The target is an (S)-ureidoglycine aminohydrolase cupin domain-containing protein from Spirochaetota.

Target sequence: MKNYSIDFESQKWIGSIPGLQFKEWIIEDKKVRLVEFSDSLNEEEWCQKGHLGYVLEGRAKVVFSQGIEVLFQAGDMICIPAGVKDQHKTEIKKGEKALILFFDSL

Starting nanobody, numbered sequentially along the chain: QVQLQESGGGLVQAGGSLRLSCAVSGSDSIFVGMGWYRQAPGKQREFVASINVNGDANYRDSVKGRFTISRDNAKNTVYLQMNSLKPEDTAVYYCNAEDPYAVLGRGDYNYWGQGTQVTVSS

Computed backbone of the complex, before any changes:
């Protein structure tokens, strides 16, 4: 156990899909991810998972399949319920990035 | 289809060692994370160890120093070396592999094995 803190700066980025890289920590049944989104992000499928997050830097537009769009920016909390009703995709404006901290249960 | 196949479980006396393996078939993906979870009878599944694509490992506190996780990306296989086994380690051990597309919580890209029984007798 690392002194009650998570030192993300010492960790290397993990590339996921284009436009998404992350760092993570798993303790017991919690997963915490520091996620960077870039403008090359192109999600092929609607995401149906719930999200609890906090925008640290930049901004991200989240598009919901029912037509609503929400712009989350630094200082905003993200709380999206799981399920088809609230399925969504993230979009990043050309030339921008967003840094978001996500909290998940295993 | 993607399949995870665990092996290496069995019955061992306390203080003994076992090495679990989990091979992934049906995918050429390099998984962003691979790991082991366990479930004892009447308990919830709990995290044991994980290893990311860069080789960074995380461990449950109760196994740290006794268990070592490793992965072989060329074989798409993750291993768990379990030393100094205790009766409390008795459980079904499940392998997990996370595809890059699972990072946003896309559940059909987060794969689980069928489990292998580890029994530690005193």
């Amino acid at each position: 156990m690392k002194n009650y803190s998570i030192d993300f700066e010492s960790q290397k980025w993990i590339g996921s899909i284009p436009g998404l890289q992350f760092k993570e920590w798993i303790i017991e049944d919690k997963k915490v991810r520091l996620v960077e989104f870039s403008d090359s992000l192109n999600e092929e499928e609607w995401c149906q998972k719930g999200h609890l997050g906090y925008v640290l830097e930049g901004r991200a537009k989240v598009v919901f399949s029912q037509g609503i769009e929400v712009l989350f920016q630094a200082g905003d909390m993200i709380c999206i319920p799981a399920g088809v009703k609230d399925q969504h995709k993230t979009e990043i404006k050309k030339g921008e990035k967003a840094l978001i901290l996500f909290f998940d249960s295993l | 289809q993607v399949q995870l196949q665990e092996s290496g479980g069995g019955l061992v006396q306390a203080g003994g060692s076992l090495r679990l393996s989990c091979a992934v078939s049906g995918s050429d993906s390099i998984f962003v994370g691979m790991g082991w979870y366990r479930q004892a009878p009447g308990k919830q599944r709990e995290f044991v160890a994980s290893i990311n694509v860069n080789g960074d490992a995380n461990y449950r506190d109760s196994v740290k120093g006794r268990f070592t996780i490793s992965r072989d990306n060329a074989k798409n296989t993750v291993y768990l070396q379990m030393n100094s086994l205790k009766p409390e380690d008795t459980a079904v051990y499940y392998c997990n592999a996370e595809d890059p597309y699972a990072v946003l919580g896309r559940g059909d890209y987060n794969y689980w094995g069928q489990g292998t029984q580890v029994t530690v007798s005193s």

All structures and binding effects here are computational predictions, not experimental measurements.

What does Arg106Tyr do in the nanobody's CDR3? It is predicted to be neutral. Arginine forms a salt bridge with target Glu43 and a hydrogen bond to the backbone of Glu45. Tyrosine keeps the backbone bond, hydrogen-bonds to Glu43 and lies against Glu45 and Cys47, apparently an even trade. The starting design remains the reference.

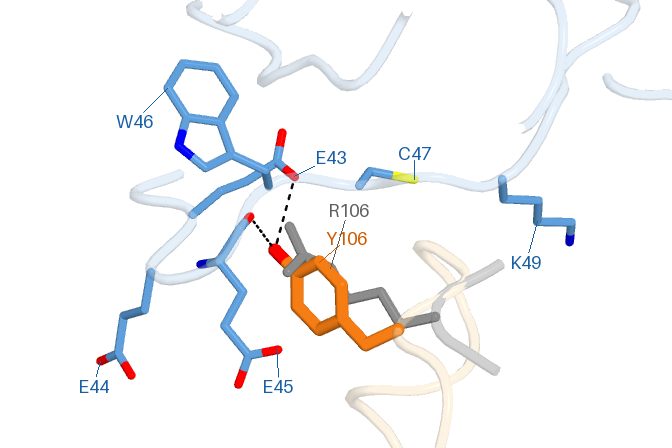
Arg106Tyr beside target Glu43, Glu45 and Cys47, with the old side chain in gray, the new one in orange and target residues in blue. Each close-up shows one of several predicted models, with close polar atoms joined by dashes; the text follows the consensus of the predictions, so the two can differ.

How does Asn58Tyr fare in CDR2? The modelled interface improves greatly. Asparagine only grazes target Trp25 and Ile26, whereas tyrosine rests on both and hydrogen-bonds to the backbone of Glu24. The larger ring probably anchors CDR2 on this strand, since binder Asn52 also gains a hydrogen bond to Glu24, and Asn54 one to the backbone of Lys12. This becomes the reference.

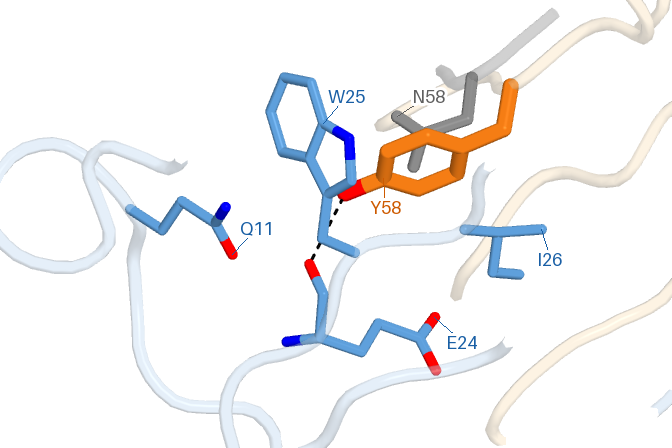
Asn58Tyr with target Glu24, Trp25 and Ile26.

What happens when Asn52Ser in CDR2 is paired with Arg106Phe? The design ranks far worse. Serine loses the hydrogen bond to target Glu24 and hardly reaches Ile14. Phenylalanine contacts target Glu45 but cannot replace the salt bridge that arginine makes with it in the current reference. Either loss could be responsible.

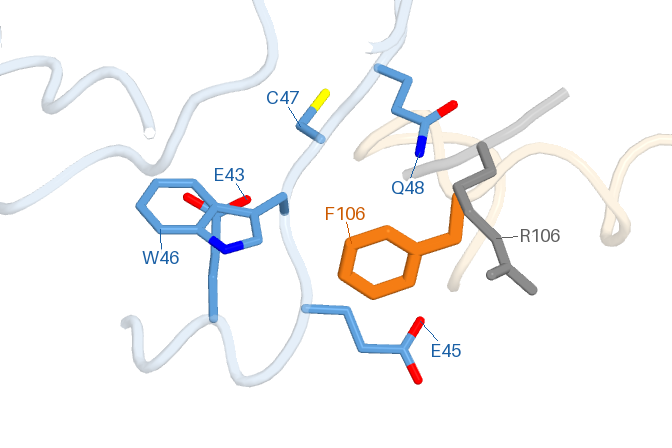
Arg106Phe near target Glu43, Glu45 and Cys47.

And Gly105Arg, in CDR3? This is predicted to be deleterious. Arginine gains a salt bridge to target Glu43, but glycine's backbone hydrogen bonds with Gln48 and Lys49 disappear. Having no side chain may let glycine bring the loop close to the target.

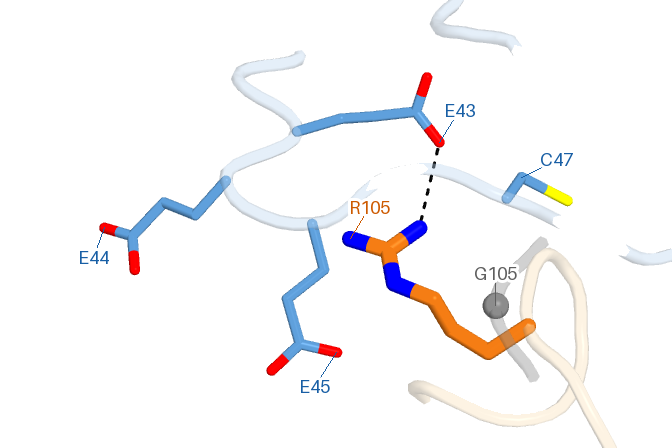
Gly105Arg near target Glu43, Glu45 and Cys47.

What about Asn52Pro together with Glu98Ile in CDR3? The pair is far inferior by the score, and the binder can no longer be placed reliably. Proline cannot supply asparagine's hydrogen bond to target Glu24, nor isoleucine the glutamate's salt bridges to Lys31 and Arg33. Their separate effects are unknown.

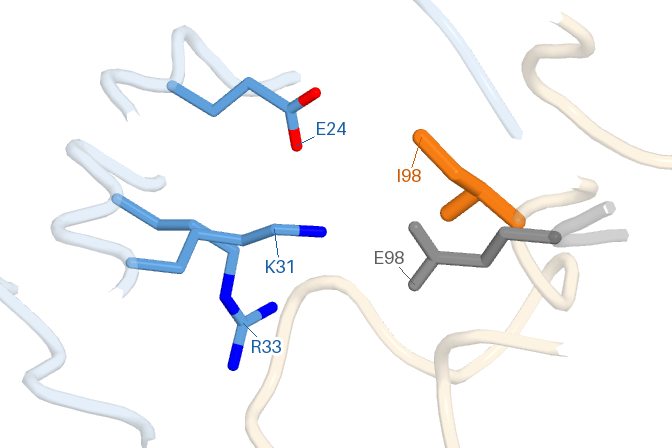
Glu98Ile with target Glu24, Lys31 and Arg33.

How does CDR3 respond to Gly107Glu? The result is expected to be a stronger binder. Glycine has no consistent target contact, and glutamate just brushes Lys49. Their opposite charges may help, but no salt bridge appears, so the contacts explain little of the gain. Glu107 joins Tyr58 in the reference.

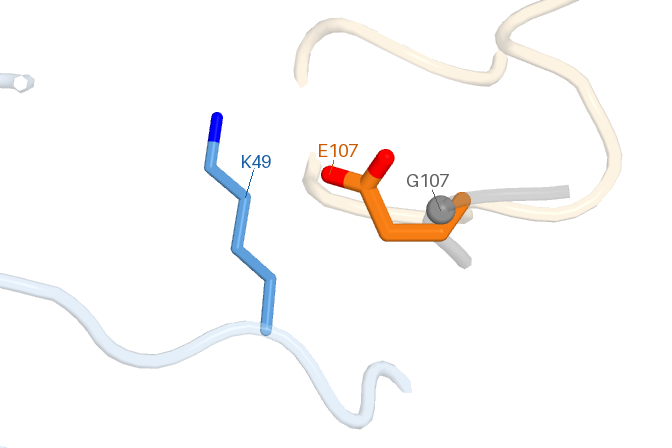
Gly107Glu next to target Lys49.

What is the effect of Asn52Tyr on its own? The modelled interface deteriorates sharply. Like asparagine, tyrosine touches target Ile14 and hydrogen-bonds to Glu24, but binder Val32 and Val53 both lose their contact with Ile14. The ring seems to keep the bond at the expense of its neighbours' fit.

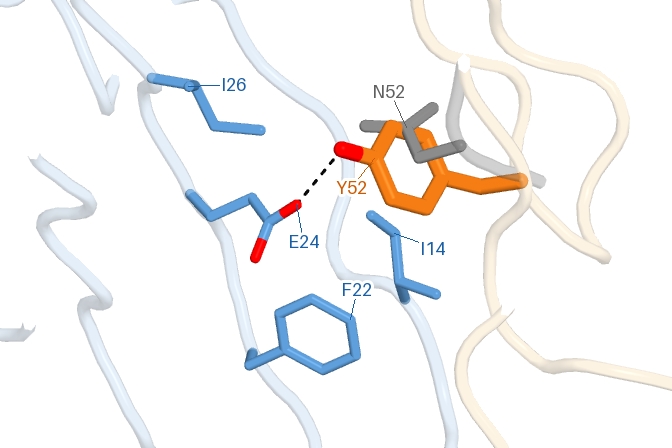
Asn52Tyr among target Ile14, Phe22 and Glu24.

Over in CDR1, what does Val32Phe do? It ranks much worse. Valine sits against target Ile14 and Phe22, while phenylalanine ends up on Ser16. Binder Val103 loses its own contact with Ser16, and Asn52 its bond to Glu24, suggesting that this hydrophobic spot suits a compact side chain.

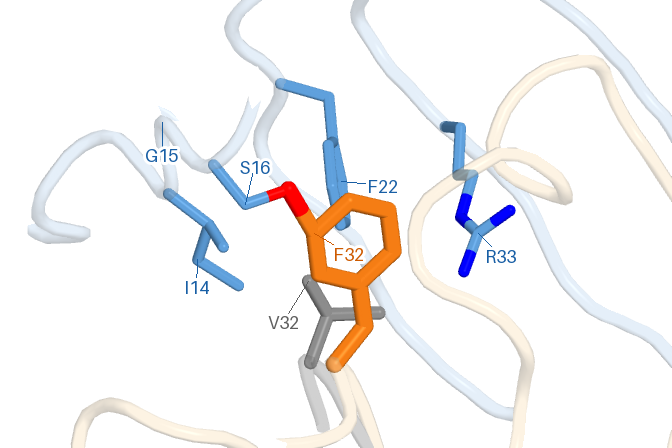
Val32Phe with target Ile14, Ser16 and Phe22.

How does Ser50Arg in CDR2 combine with Gly105Arg? A weaker binder is expected. Where serine barely reaches target Ile26, Arg50 lies against it and forms a salt bridge with Glu24, but also approaches the positive Lys31 and Arg33. Arg105 rests on Glu45, away from glycine's light contacts with Cys47, Gln48 and Lys49. Gly105Arg has already ranked worse alone, so Arg50's share is unclear.

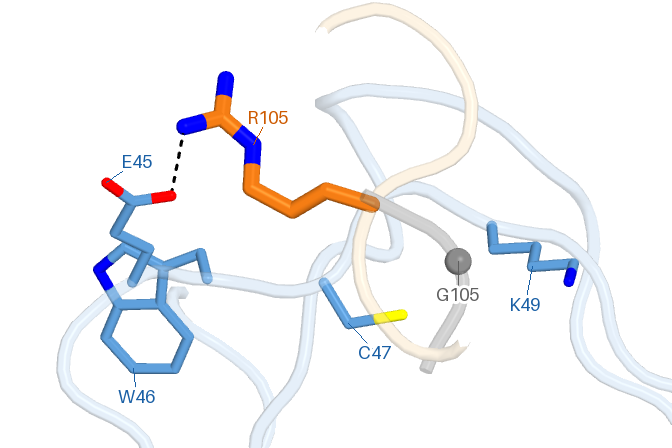
Gly105Arg beside target Glu45, Cys47 and Lys49.

What comes of Gly33Ser in CDR1 alongside Arg106Tyr? The combination is superior by the score and becomes the reference. Neither residue at position 33 makes steady contact with the target. Tyr106 trades arginine's salt bridge with Glu45 for hydrogen bonds to Glu43 and the Glu45 backbone, and lies against Glu45 and Cys47. Binder Leu104 also shifts from target Phe37 to Leu41. Arg106Tyr was neutral in the starting design, so the gain could come from serine, the changed background or the pairing.

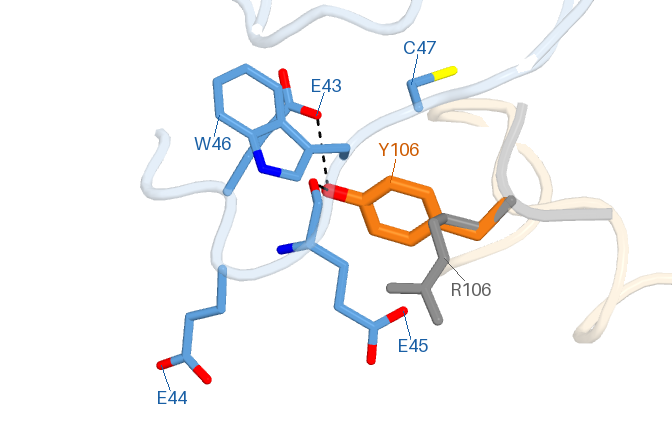
Arg106Tyr against target Glu43, Glu45 and Cys47.

Where does Asn52Glu lead? It is predicted to be strongly deleterious. Glutamate still touches target Ile14, but replaces the hydrogen bond to Glu24 with a negative charge right beside that acid. Repulsion plausibly disturbs CDR2, where Val53 and Asn54 both come away from Ile14.

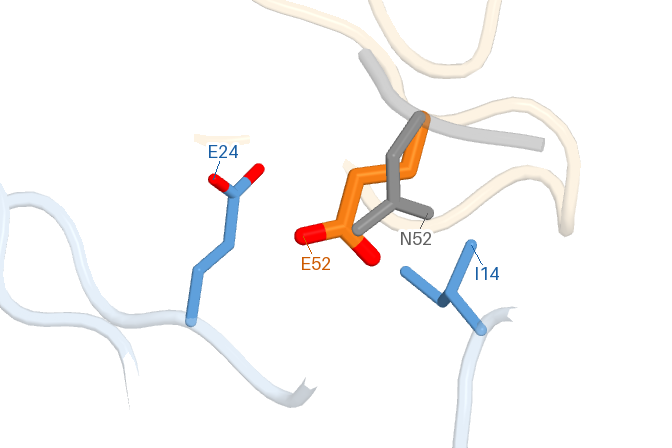
Asn52Glu with target Ile14 and Glu24.

What if Asn52Phe and Gly105Asp arrive together? The design ranks far below the reference. Phenylalanine contacts target Ile14, Phe22 and Glu24 but cannot hydrogen-bond to the last, and binder Asn54 loses its bond to Lys12. Aspartate, replacing a glycine that only skims Cys47 and Lys49, forms a salt bridge with target Arg33 yet sits near the like-charged target Asp104. Either edit may contribute.

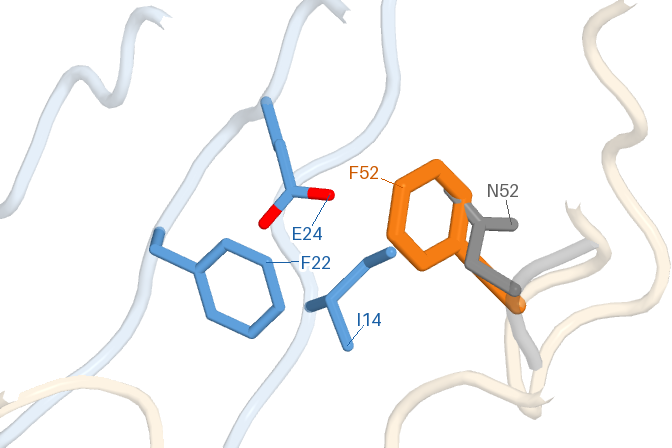
Asn52Phe near target Ile14, Phe22 and Glu24.

And Asn52Trp? A much weaker binder is expected, and the prediction yields no trustworthy binding position. With no new contacts to read, one can only infer that the bulky indole does not fit where asparagine meets target Ile14 and Glu24.

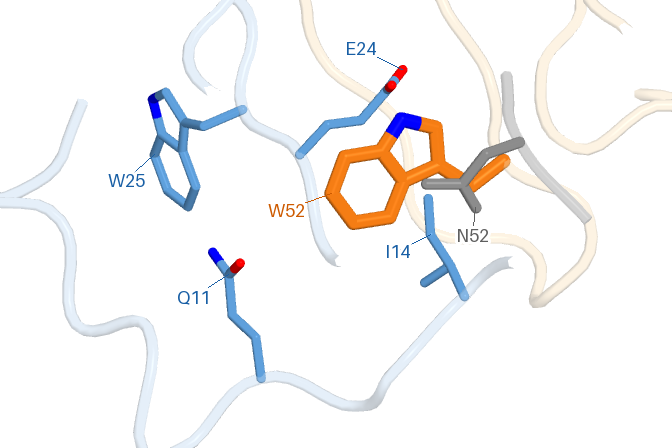
Asn52Trp with target Ile14, Glu24 and Trp25.

How do two CDR2 edits, Asn54Tyr and Tyr58Lys, play out? The modelled interface deteriorates badly. Tyr54 keeps contact with target Ile14 and moves asparagine's backbone hydrogen bond from Lys12 to Trp13. Lys58 merely grazes Glu24, Trp25 and Ile26, giving up tyrosine's packing and backbone bond. Given round two, losing that ring is a likely cause, though this pair does not isolate it.

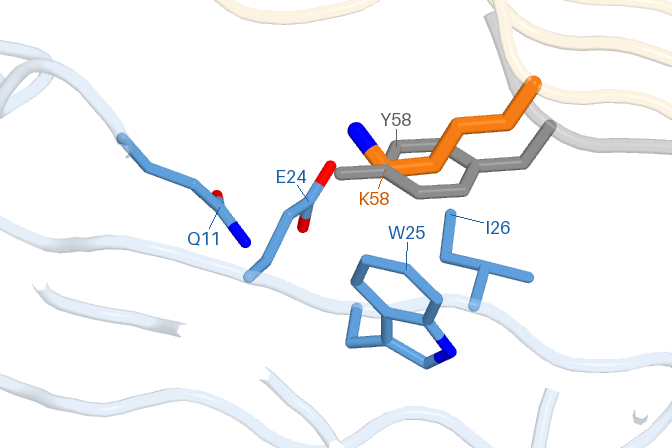
Tyr58Lys by target Glu24, Trp25 and Ile26.

What follows from Gly105Pro with Tyr106Arg? This pair is far inferior by the score. Proline, like glycine, touches the target only lightly. Arginine keeps the Cys47 contact but loses tyrosine's hydrogen bonds to Glu43 and Glu45. Arginine matched tyrosine in round one, so the rigid proline may be reshaping the loop, but the two effects cannot be separated.

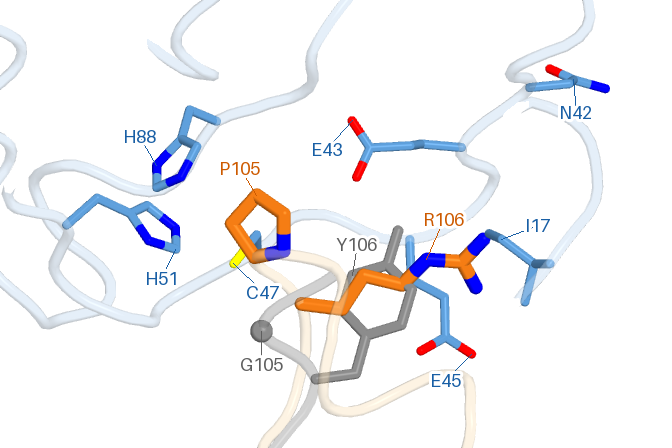
Gly105Pro and Tyr106Arg near target Glu43, Glu45 and Cys47.

How does Gly105Arg behave with Tyr106 next door? It ranks worse. Arginine makes more contact than glycine, lying on target Glu45 and Cys47 and bonding to the Glu45 backbone. However, binder Pro100 loses its backbone bond to Ser16, Leu104 leaves Leu41, and Tyr106 loses its bond to Glu43. Accommodating the side chain seems to cost the rest of CDR3.

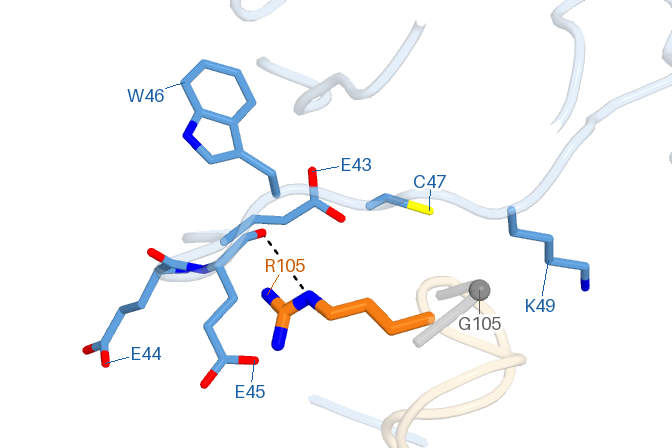
Gly105Arg with target Glu43, Glu45 and Cys47.

What do Leu104Val and Gly105Ala do to CDR3? Together they are predicted to be highly deleterious. Valine keeps leucine's contacts with target Ile17, Leu20 and Glu43 but falls short of Leu41. Alanine adds only a faint touch on Gln48, and binder Tyr106 loses its bond to Glu43. Shorter reach, a less flexible backbone or both could explain it.

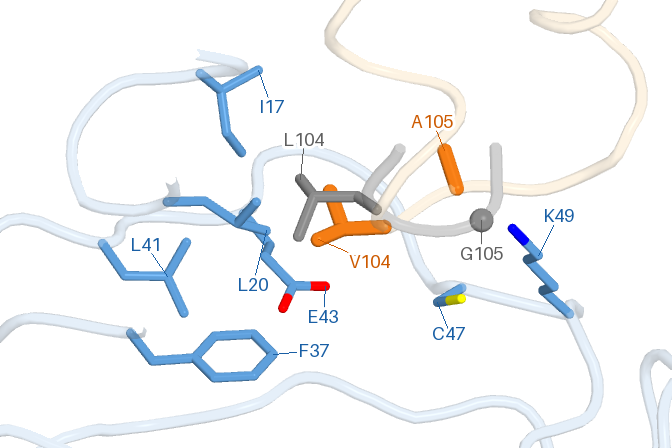
Leu104Val and Gly105Ala among target Ile17, Leu20, Leu41 and Glu43.

The best design overall is the reference from round ten, carrying Gly33Ser, Asn58Tyr, Arg106Tyr and Gly107Glu. It ranks far better than the start, and its interface is predicted with confidence.

Final sequence: QVQLQESGGGLVQAGGSLRLSCAVSGSDSIFVSMGWYRQAPGKQREFVASINVNGDAYYRDSVKGRFTISRDNAKNTVYLQMNSLKPEDTAVYYCNAEDPYAVLGYEDYNYWGQGTQVTVSS

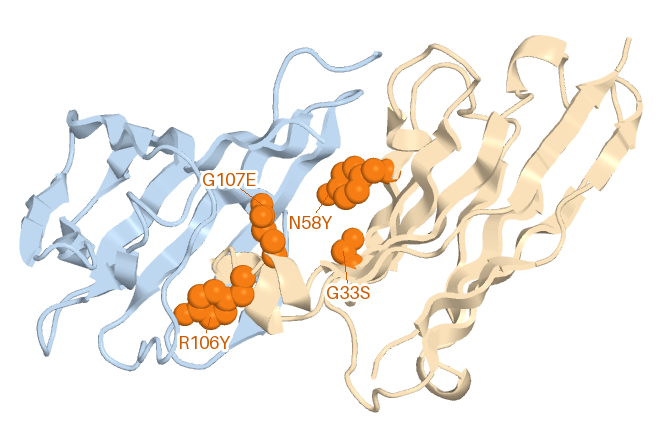
The final complex, with the target in pale blue, the binder in pale orange and side chains that differ from the start as orange spheres.

So what does this target want from a binder? The predictions most clearly favor tyrosine at binder position 58, covering target Trp25 and Ile26 and bonding to the Glu24 backbone. Around target Ile14 they favor compact residues: Val32, and the small, neutral Asn52, which hydrogen-bonds to Glu24. Every design that replaces Asn52 ranks far worse, including single edits to tyrosine, glutamate and tryptophan.

In CDR3, the preferred model has an acidic Glu98 facing target Lys31 and Arg33, and hydrophobic Val103 and Leu104 around target Leu20, though none of these is edited alone. Glycine is favored at 105, tyrosine at 106 offers both a ring and hydrogen bonding to the acidic loop at Glu43 and Glu45, and glutamate is preferred over glycine at 107, near Lys49. Ser33 is carried along without a clear role. In the framework, the unedited Phe47 rests on target Ile26 and Leu106, and Arg60 pairs with Glu28 and Asp29.

The predictions argue against bulky rings at binder positions 32 and 52, an acid at 52 facing Glu24, and any of the side chains tried at 105. They also discourage judging an edit by one new salt bridge or hydrogen bond, since several designs gain one while their other residues lose contacts, and rank worse.